Biochemist: The target is an antibiotic biosynthesis monooxygenase from a Chloroflexota bacterium. Its largely helical site mixes aromatic and aliphatic side chains with aspartates, so a binder must cover greasy surface while accommodating charge. We start from a nanobody, with each chain numbered sequentially.

Target: MAEVAIVRRVFLLPGREADALAWLHHTEPLRRAAGQTRQFVVRGLIDSHEYQWIQFWRSYEAYDTWRRGPTRADLNDQRGRFMTHEPTRAYDVVE

Starting binder: EVQLVESGGGLVQAGGSLRLSCVASGITVSGRFQAWYRQPPGNERDWVATIVKKSLVYADSVKGRFTVSRDNAKNTLYLQMNSLEPEDTATYYCWDKEASIWGQGTLVTVSS

The two are predicted to dock like this:
Amino acid sequence: MAEVAIVRRVFLLPGREADALAWLHHTEPLRRAAGQTRQFVVRGLIDSHEYQWIQFWRSYEAYDTWRRGPTRADLNDQRGRFMTHEPTRAYDVVE
Amino acid sequence: EVQLVESGGGLVQAGGSLRLSCVASGITVSGRFQAWYRQPPGNERDWVATIVKKSLVYADSVKGRFTVSRDNAKNTLYLQMNSLEPEDTATYYCWDKEASIWGQGTLVTVSS
Repeated sequence: MAEVAIVRRVFLLPGREADALAWLHHTEPLRRAAGQTRQFVVRGLIDSHEYQWIQFWRSYEAYDTWRRGPTRADLNDQRGRFMTHEPTRAYDVVE
Repeated sequence: EVQLVESGGGLVQAGGSLRLSCVASGITVSGRFQAWYRQPPGNERDWVATIVKKSLVYADSVKGRFTVSRDNAKNTLYLQMNSLEPEDTATYYCWDKEASIWGQGTLVTVSS
């Protein structure tokens, strides 16, 4: 099974940090139902406004299906109220 | 003031059904990101199901047995629970993402 990592840098909007973290937390089960195996949300030690959202998925196909699906679209309609993000980067897990 | 109030819990035999209600006040439920969670005795709160806009998503353990719905006229979120098993015994909570609020919970006990 070709597990993949999906990584994106996110910046939580001032005054909305708790809402953004809650969104990341409460949407995780929906991604798990679609094939995400785990996620980590880590905050920069030097720039505490910078976060990395690191997701592991059982396969790129599962992630790609989720990415293009209606549930993700419904969840993401409101994400811009809490955070901005850079483009996603995808990686094979080799170790 | 935003409030969510669950009701409909109780004691039911395995194989039975219950419908839980979550009545909202201070918000209009239509289209909102809302969810059901449950906390089994002595355990952590587990996700059960989410409704957001037109999307309905269920945990594997309840898929096919539980159904989430919303009645906008009554400002109420529902959880229909069929084919209940003893492992479904828990306090059930509704949650609203935007208001960041939980209800107080309603206890469901499933006896074998």

Structural biologist: All structures and outcomes here are computed, not measured. The binder's Phe33 sits against the target's Trp23, His26, Thr27 and Leu75, while CDR2 reaches Leu30 and the helix carrying Asp74. Each step is compared with the reference, the best design so far.

Biochemist: Is binding preserved, improved or reduced when the binder's Trp95 goes to Asp?

Structural biologist: Greatly reduced, by prediction. This CDR3 tryptophan rests against the target's His26, and with aspartate no reliable complex emerges. A short carboxylate probably cannot replace the ring's broad surface.

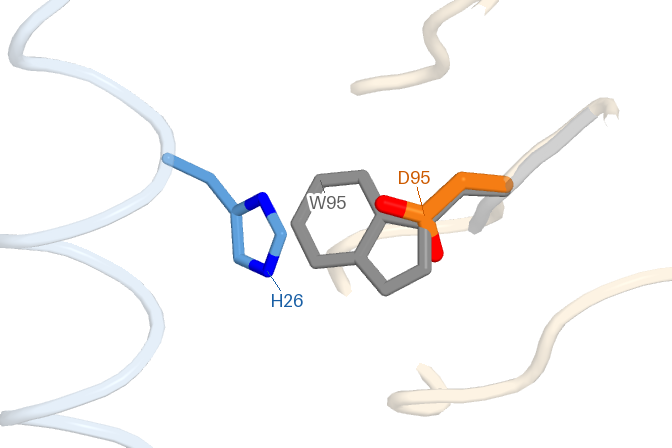
Trp95 to Asp, laid onto the earlier pose beside His26, with the old side chain gray, the new one orange and target residues blue. In every panel, a dashed line is a polar contact in that particular model; the discussion ignores those that don't recur across predictions.

Biochemist: Were the binder to carry Thr50 to Ser, how would it fare?

Structural biologist: Likely far better than the reference. Both residues touch the target's Leu30 from CDR2. Elsewhere in the binder, Phe33 gains Leu30 and Val52 gains Gln78, though Lys97 loses its hydrogen bond to the Asp19 backbone. Dropping a methyl may let the surfaces settle closer. Ser50 enters the reference.

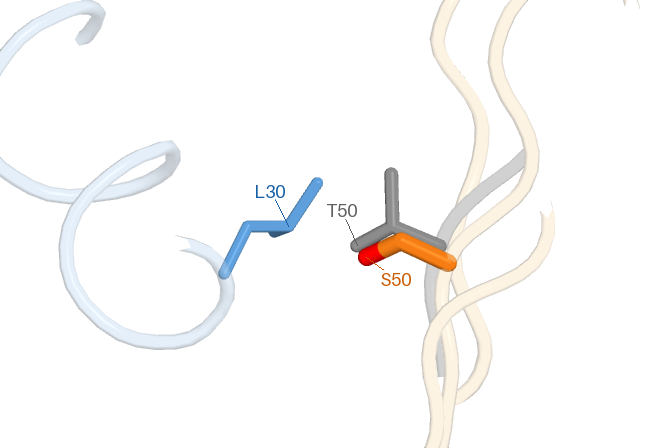
Thr50 to Ser, with the target's Leu30.

Biochemist: Should I expect Phe33 to Trp to leave binding intact, or change it?

Structural biologist: Expect a large change for the worse. In CDR1, phenylalanine nestles among the target's Trp23, His26, Thr27, Leu30 and Leu75. Tryptophan yields no dependable pose, perhaps because its larger ring overfills that space.

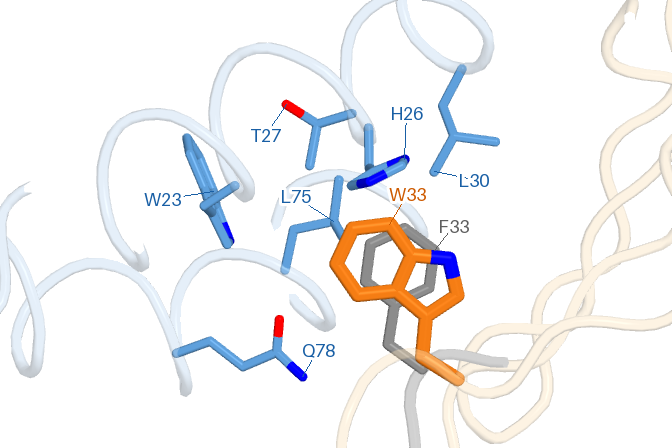
Phe33 to Trp, with the target's Trp23, His26, Thr27, Leu30 and Leu75.

Biochemist: Would Ser55 to Lys hurt the binder's grip?

Structural biologist: Yes, predicted binding weakens sharply. This CDR2 serine hydrogen-bonds to the target's Thr71 and Asp74, with a backbone bond to Asp74 too. Lysine could in principle pair with the acid, but the model finds no convincing arrangement. A compact hydroxyl seems to matter more than complementary charge.

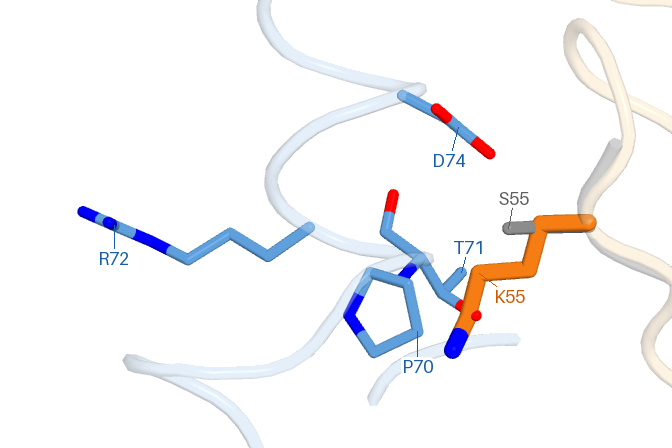
Ser55 to Lys, laid onto the earlier pose near the target's Thr71 and Asp74.

Biochemist: Is binding impaired by Trp95 to Asn?

Structural biologist: Yes, severely, in the prediction. The packing on the target's His26 again gives way to an uncertain pose. Asparagine is neutral, which suggests that losing the ring, more than adding charge, also explains the aspartate result.

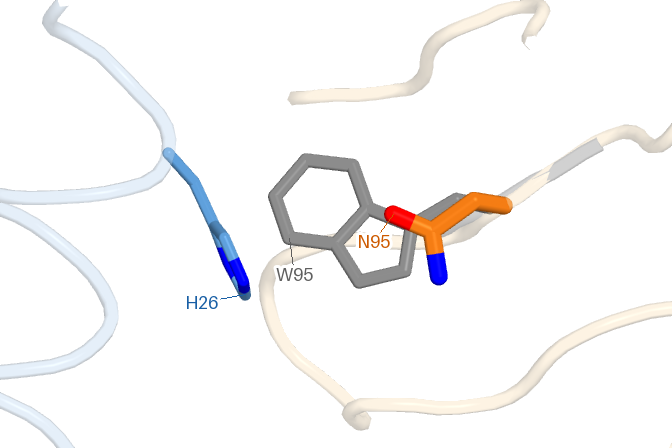
Trp95 to Asn, with the target's His26.

Biochemist: Does Lys53 to Leu preserve, improve or reduce binding?

Structural biologist: It greatly reduces predicted binding. This CDR2 lysine lies along the target's Asp74, Asp77 and Gln78, forming a salt bridge with Asp77. Leucine gives no credible complex. It both removes a charge and puts a branched hydrocarbon beside polar groups, and this step cannot separate those effects.

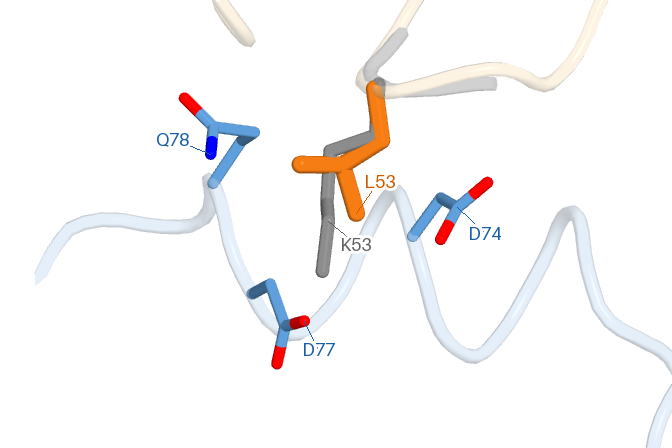
Lys53 to Leu, laid onto the earlier pose near the target's Asp74, Asp77 and Gln78.

Biochemist: How would a binder with Lys97 to Phe fare?

Structural biologist: Likely better than the reference. In CDR3, lysine touches the target's Trp23, while phenylalanine also reaches Ala22 and Phe82, a hydrophobic patch that plausibly suits a ring. The binder's Glu98 regains a salt bridge to Arg81. That comes despite Phe33 losing Trp23, Val52 losing Gln78 and Lys54 losing a backbone bond to Asp74. Phe97 is carried forward.

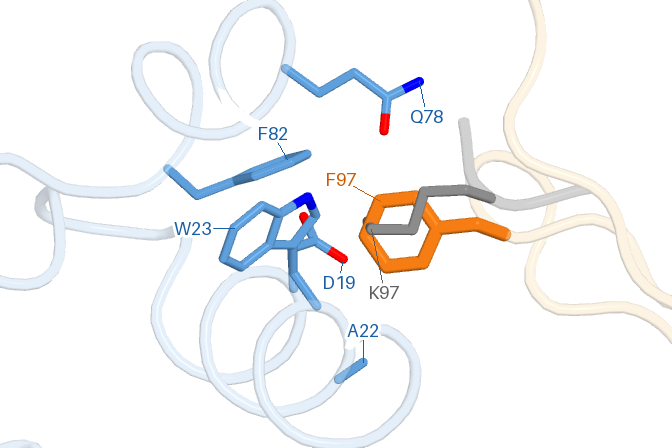
Lys97 to Phe, with the target's Ala22, Trp23 and Phe82.

Biochemist: Should I expect Lys54 to His to change binding?

Structural biologist: It should leave it about intact. Either residue only grazes the target's Asp74 from CDR2, which may explain the indifference. Neighboring Ser55 gains a hydrogen bond to Thr71 and loses packing on Asp74. The reference keeps Lys54.

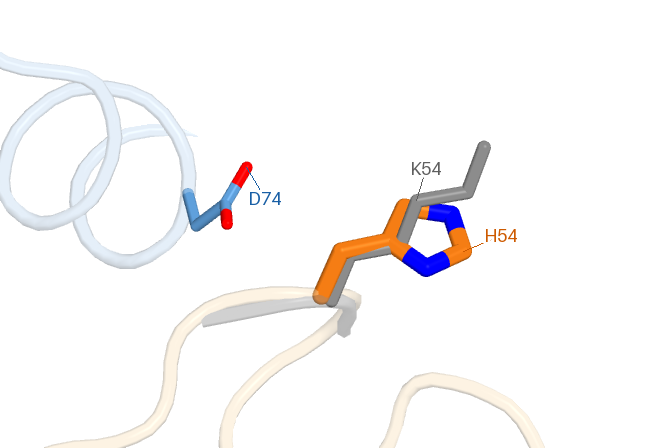
Lys54 to His, with the target's Asp74.

Biochemist: Would Ser50 to Phe weaken the grip?

Structural biologist: Yes, drastically, according to the model. Serine fits against the target's Leu30, whereas phenylalanine leaves the docking unresolved. Since serine also beats threonine, I infer that space here is too tight for added hydrophobic bulk.

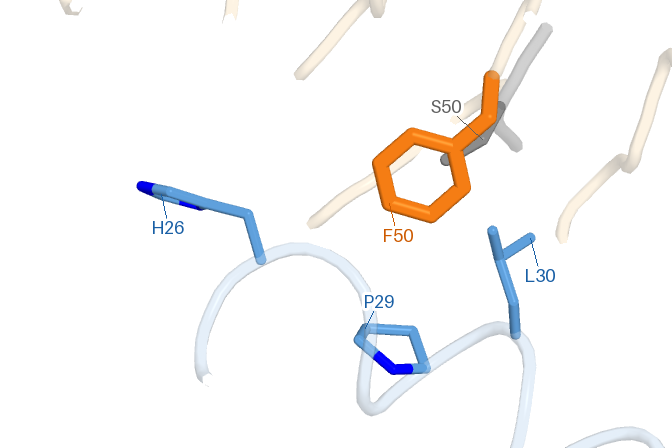
Ser50 to Phe, with the target's His26, Pro29 and Leu30.

Biochemist: Is binding impaired by Glu98 to Gln?

Structural biologist: Not at all; predicted binding is enhanced. The CDR3 glutamate's salt bridge to the target's Arg81 disappears, and glutamine makes no lasting contact. However, the binder's Phe33 recovers Trp23, and Val52 and Lys53 both gain Gln78, although Trp47 loses Ala33. Releasing the bridge may allow better seating elsewhere. Gln98 joins the reference.

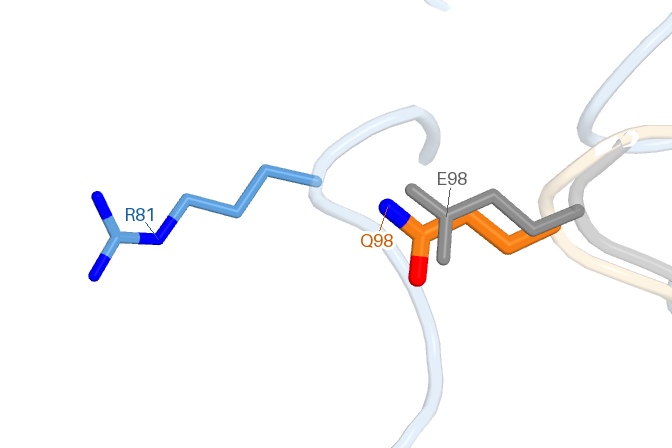
Glu98 to Gln, with the target's Arg81.

Biochemist: Is binding preserved, improved or reduced following Phe33 to Ile?

Structural biologist: Heavily reduced, as computed. Phenylalanine spans the target's surface from Trp23 to Leu75, and isoleucine produces no trustworthy pose. With tryptophan also faring badly, the pocket appears to select for size and shape as well as hydrophobicity.

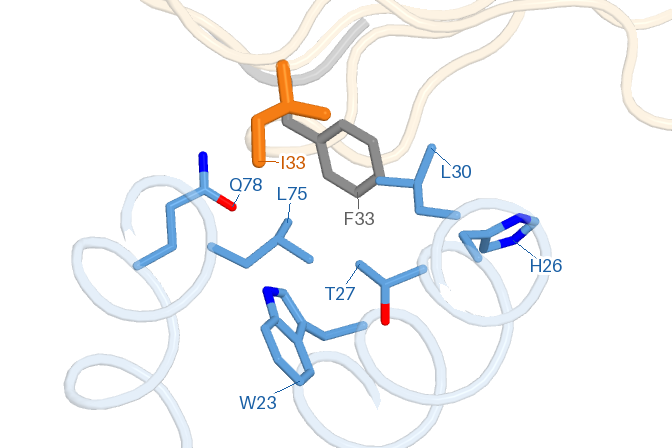
Phe33 to Ile, with the target's Trp23, His26, Thr27, Leu30 and Leu75.

Biochemist: Were the binder to carry Lys53 to Gly, how would it compare?

Structural biologist: Likely on par with the reference. The salt bridge to the target's Asp77 goes, and glycine merely brushes Asp74, while the binder's Gly31 gains a backbone hydrogen bond to Gln78. So the bridge looks dispensable, and leucine's problem may be its greasy bulk. Lys53 stays.

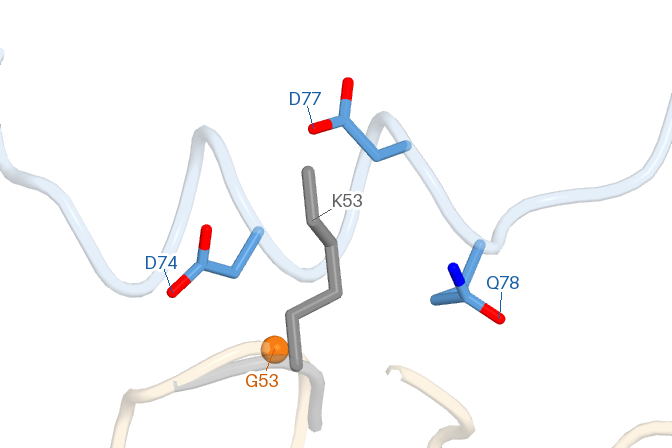
Lys53 to Gly, with the target's Asp74, Asp77 and Gln78.

Biochemist: Should I expect Ser55 to Asn to leave binding intact?

Structural biologist: No, expect a change much for the worse. Asparagine touches the target's Pro70 and Thr71 and still hydrogen-bonds to Asp74, but the Thr71 hydrogen bond and the backbone bond to Asp74 vanish. The binder's Val52 and Lys53 also leave Gln78, as though the longer side chain displaces the loop.

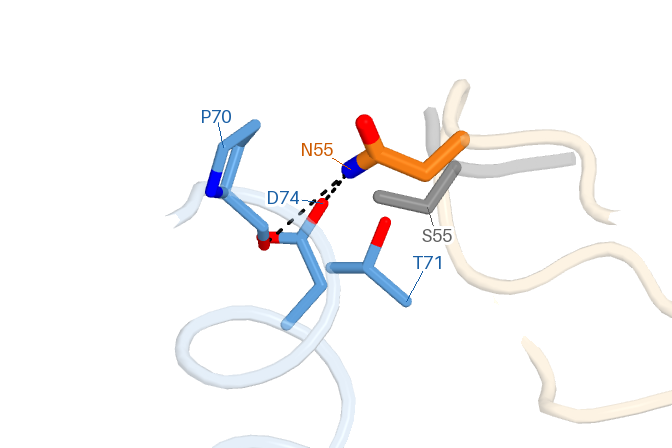
Ser55 to Asn, with the target's Pro70, Thr71 and Asp74.

Biochemist: Would Ser55 to Thr hurt the grip?

Structural biologist: Yes, predicted binding weakens, though less dramatically. Threonine retains packing on the target's Thr71 and Asp74 and a hydrogen bond to Asp74, yet loses the same bonds as asparagine. Even an extra methyl seems to disturb the geometry.

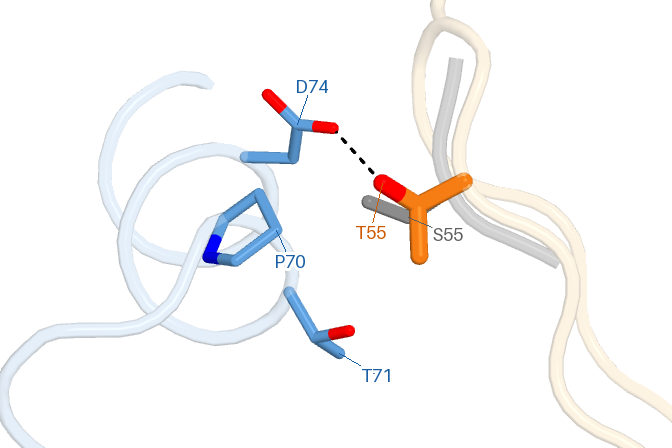
Ser55 to Thr, with the target's Pro70, Thr71 and Asp74.

Biochemist: Is binding impaired by Phe97 to Trp?

Structural biologist: No, it is predicted to be preserved. Tryptophan covers the target's Ala22, Trp23 and Phe82 as before, adding hydrogen bonding to the backbone of Gln78 and Arg79. The binder's Phe33 loses His26 and Lys53 loses Gln78, possibly offsetting that gain. The reference retains Phe97.

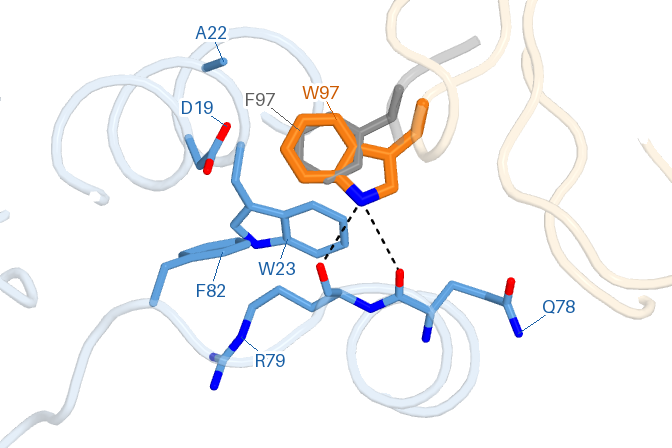
Phe97 to Trp, with the target's Ala22, Trp23, Gln78, Arg79 and Phe82.

Biochemist: Does Val57 to Phe preserve, improve or reduce binding?

Structural biologist: The modelled reduction is large. Valine in CDR2 contacts the target's Leu30, and phenylalanine adds Thr71. The binder's Gly31 gains a backbone bond to Gln78, but Phe33 loses Trp23, Val52 loses Gln78 and Lys53 loses packing on Asp77. The ring may lever the binder out of position.

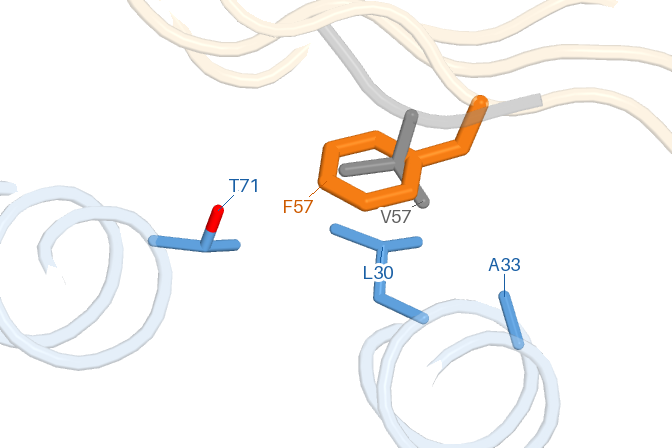
Val57 to Phe, with the target's Leu30, Ala33 and Thr71.

Biochemist: How would a binder carrying Phe97 to Leu fare?

Structural biologist: Likely far worse than the reference. Leucine keeps the target's Trp23 and picks up His26, but gives up Ala22 and Phe82. The binder's Phe33 also loses Trp23, and Val52 and Lys53 lose Gln78. Of the residues tried here, only the aromatics bridge that patch, which may explain their advantage.

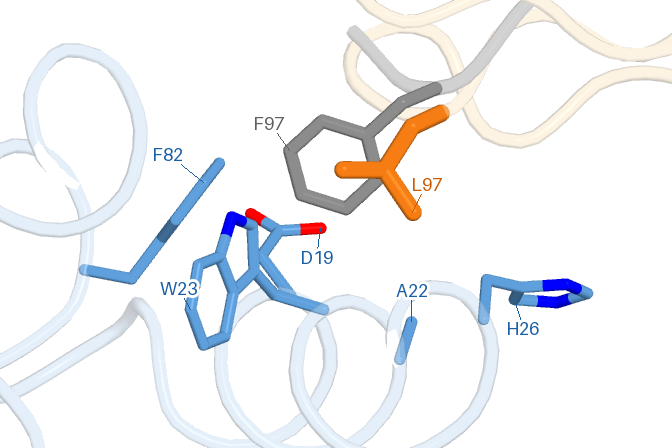
Phe97 to Leu, with the target's Ala22, Trp23, His26 and Phe82.

Biochemist: Which design comes out best overall?

Structural biologist: The one combining Thr50 to Ser, Lys97 to Phe and Glu98 to Gln. It is predicted to bind far better than the start, with a confidently modelled interface.

Its sequence: EVQLVESGGGLVQAGGSLRLSCVASGITVSGRFQAWYRQPPGNERDWVASIVKKSLVYADSVKGRFTVSRDNAKNTLYLQMNSLEPEDTATYYCWDFQASIWGQGTLVTVSS

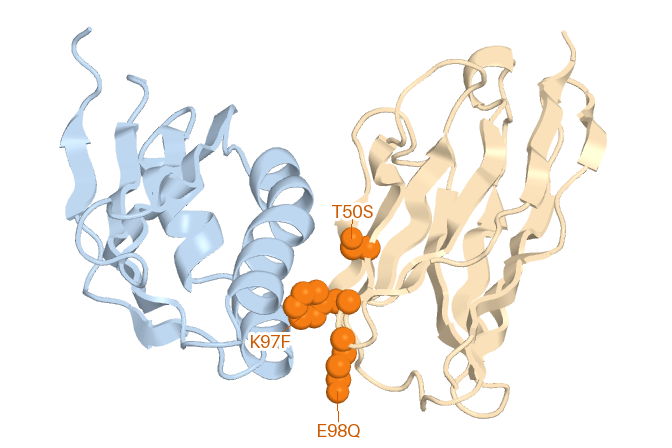
The whole final complex, with the target pale blue, the binder pale orange and the mutated side chains as orange spheres.

Biochemist: What does this target want from a binder?

Structural biologist: The predictions favor well-fitted rings on the binder: Phe33 in the pocket between the target's Trp23, Leu30 and Leu75, Trp95 against His26, and Phe or Trp at 97 across Ala22, Trp23 and Phe82. The binder's Tyr37, Trp47, Val52 and Trp102 also make contact, but no mutation tests them.

In CDR2 they favor compact side chains at close contacts: Ser50 and Val57 against the target's Leu30, and Ser55 hydrogen-bonding to Thr71 and Asp74. Salt bridges seem to count for less, since binder position 53 tolerates glycine and neutral glutamine beats glutamate at 98. The predictions argue against added bulk at 50, 55 or 57, leucine at 53 or 97, small polar residues at 95, and either a larger ring or a branched chain at 33.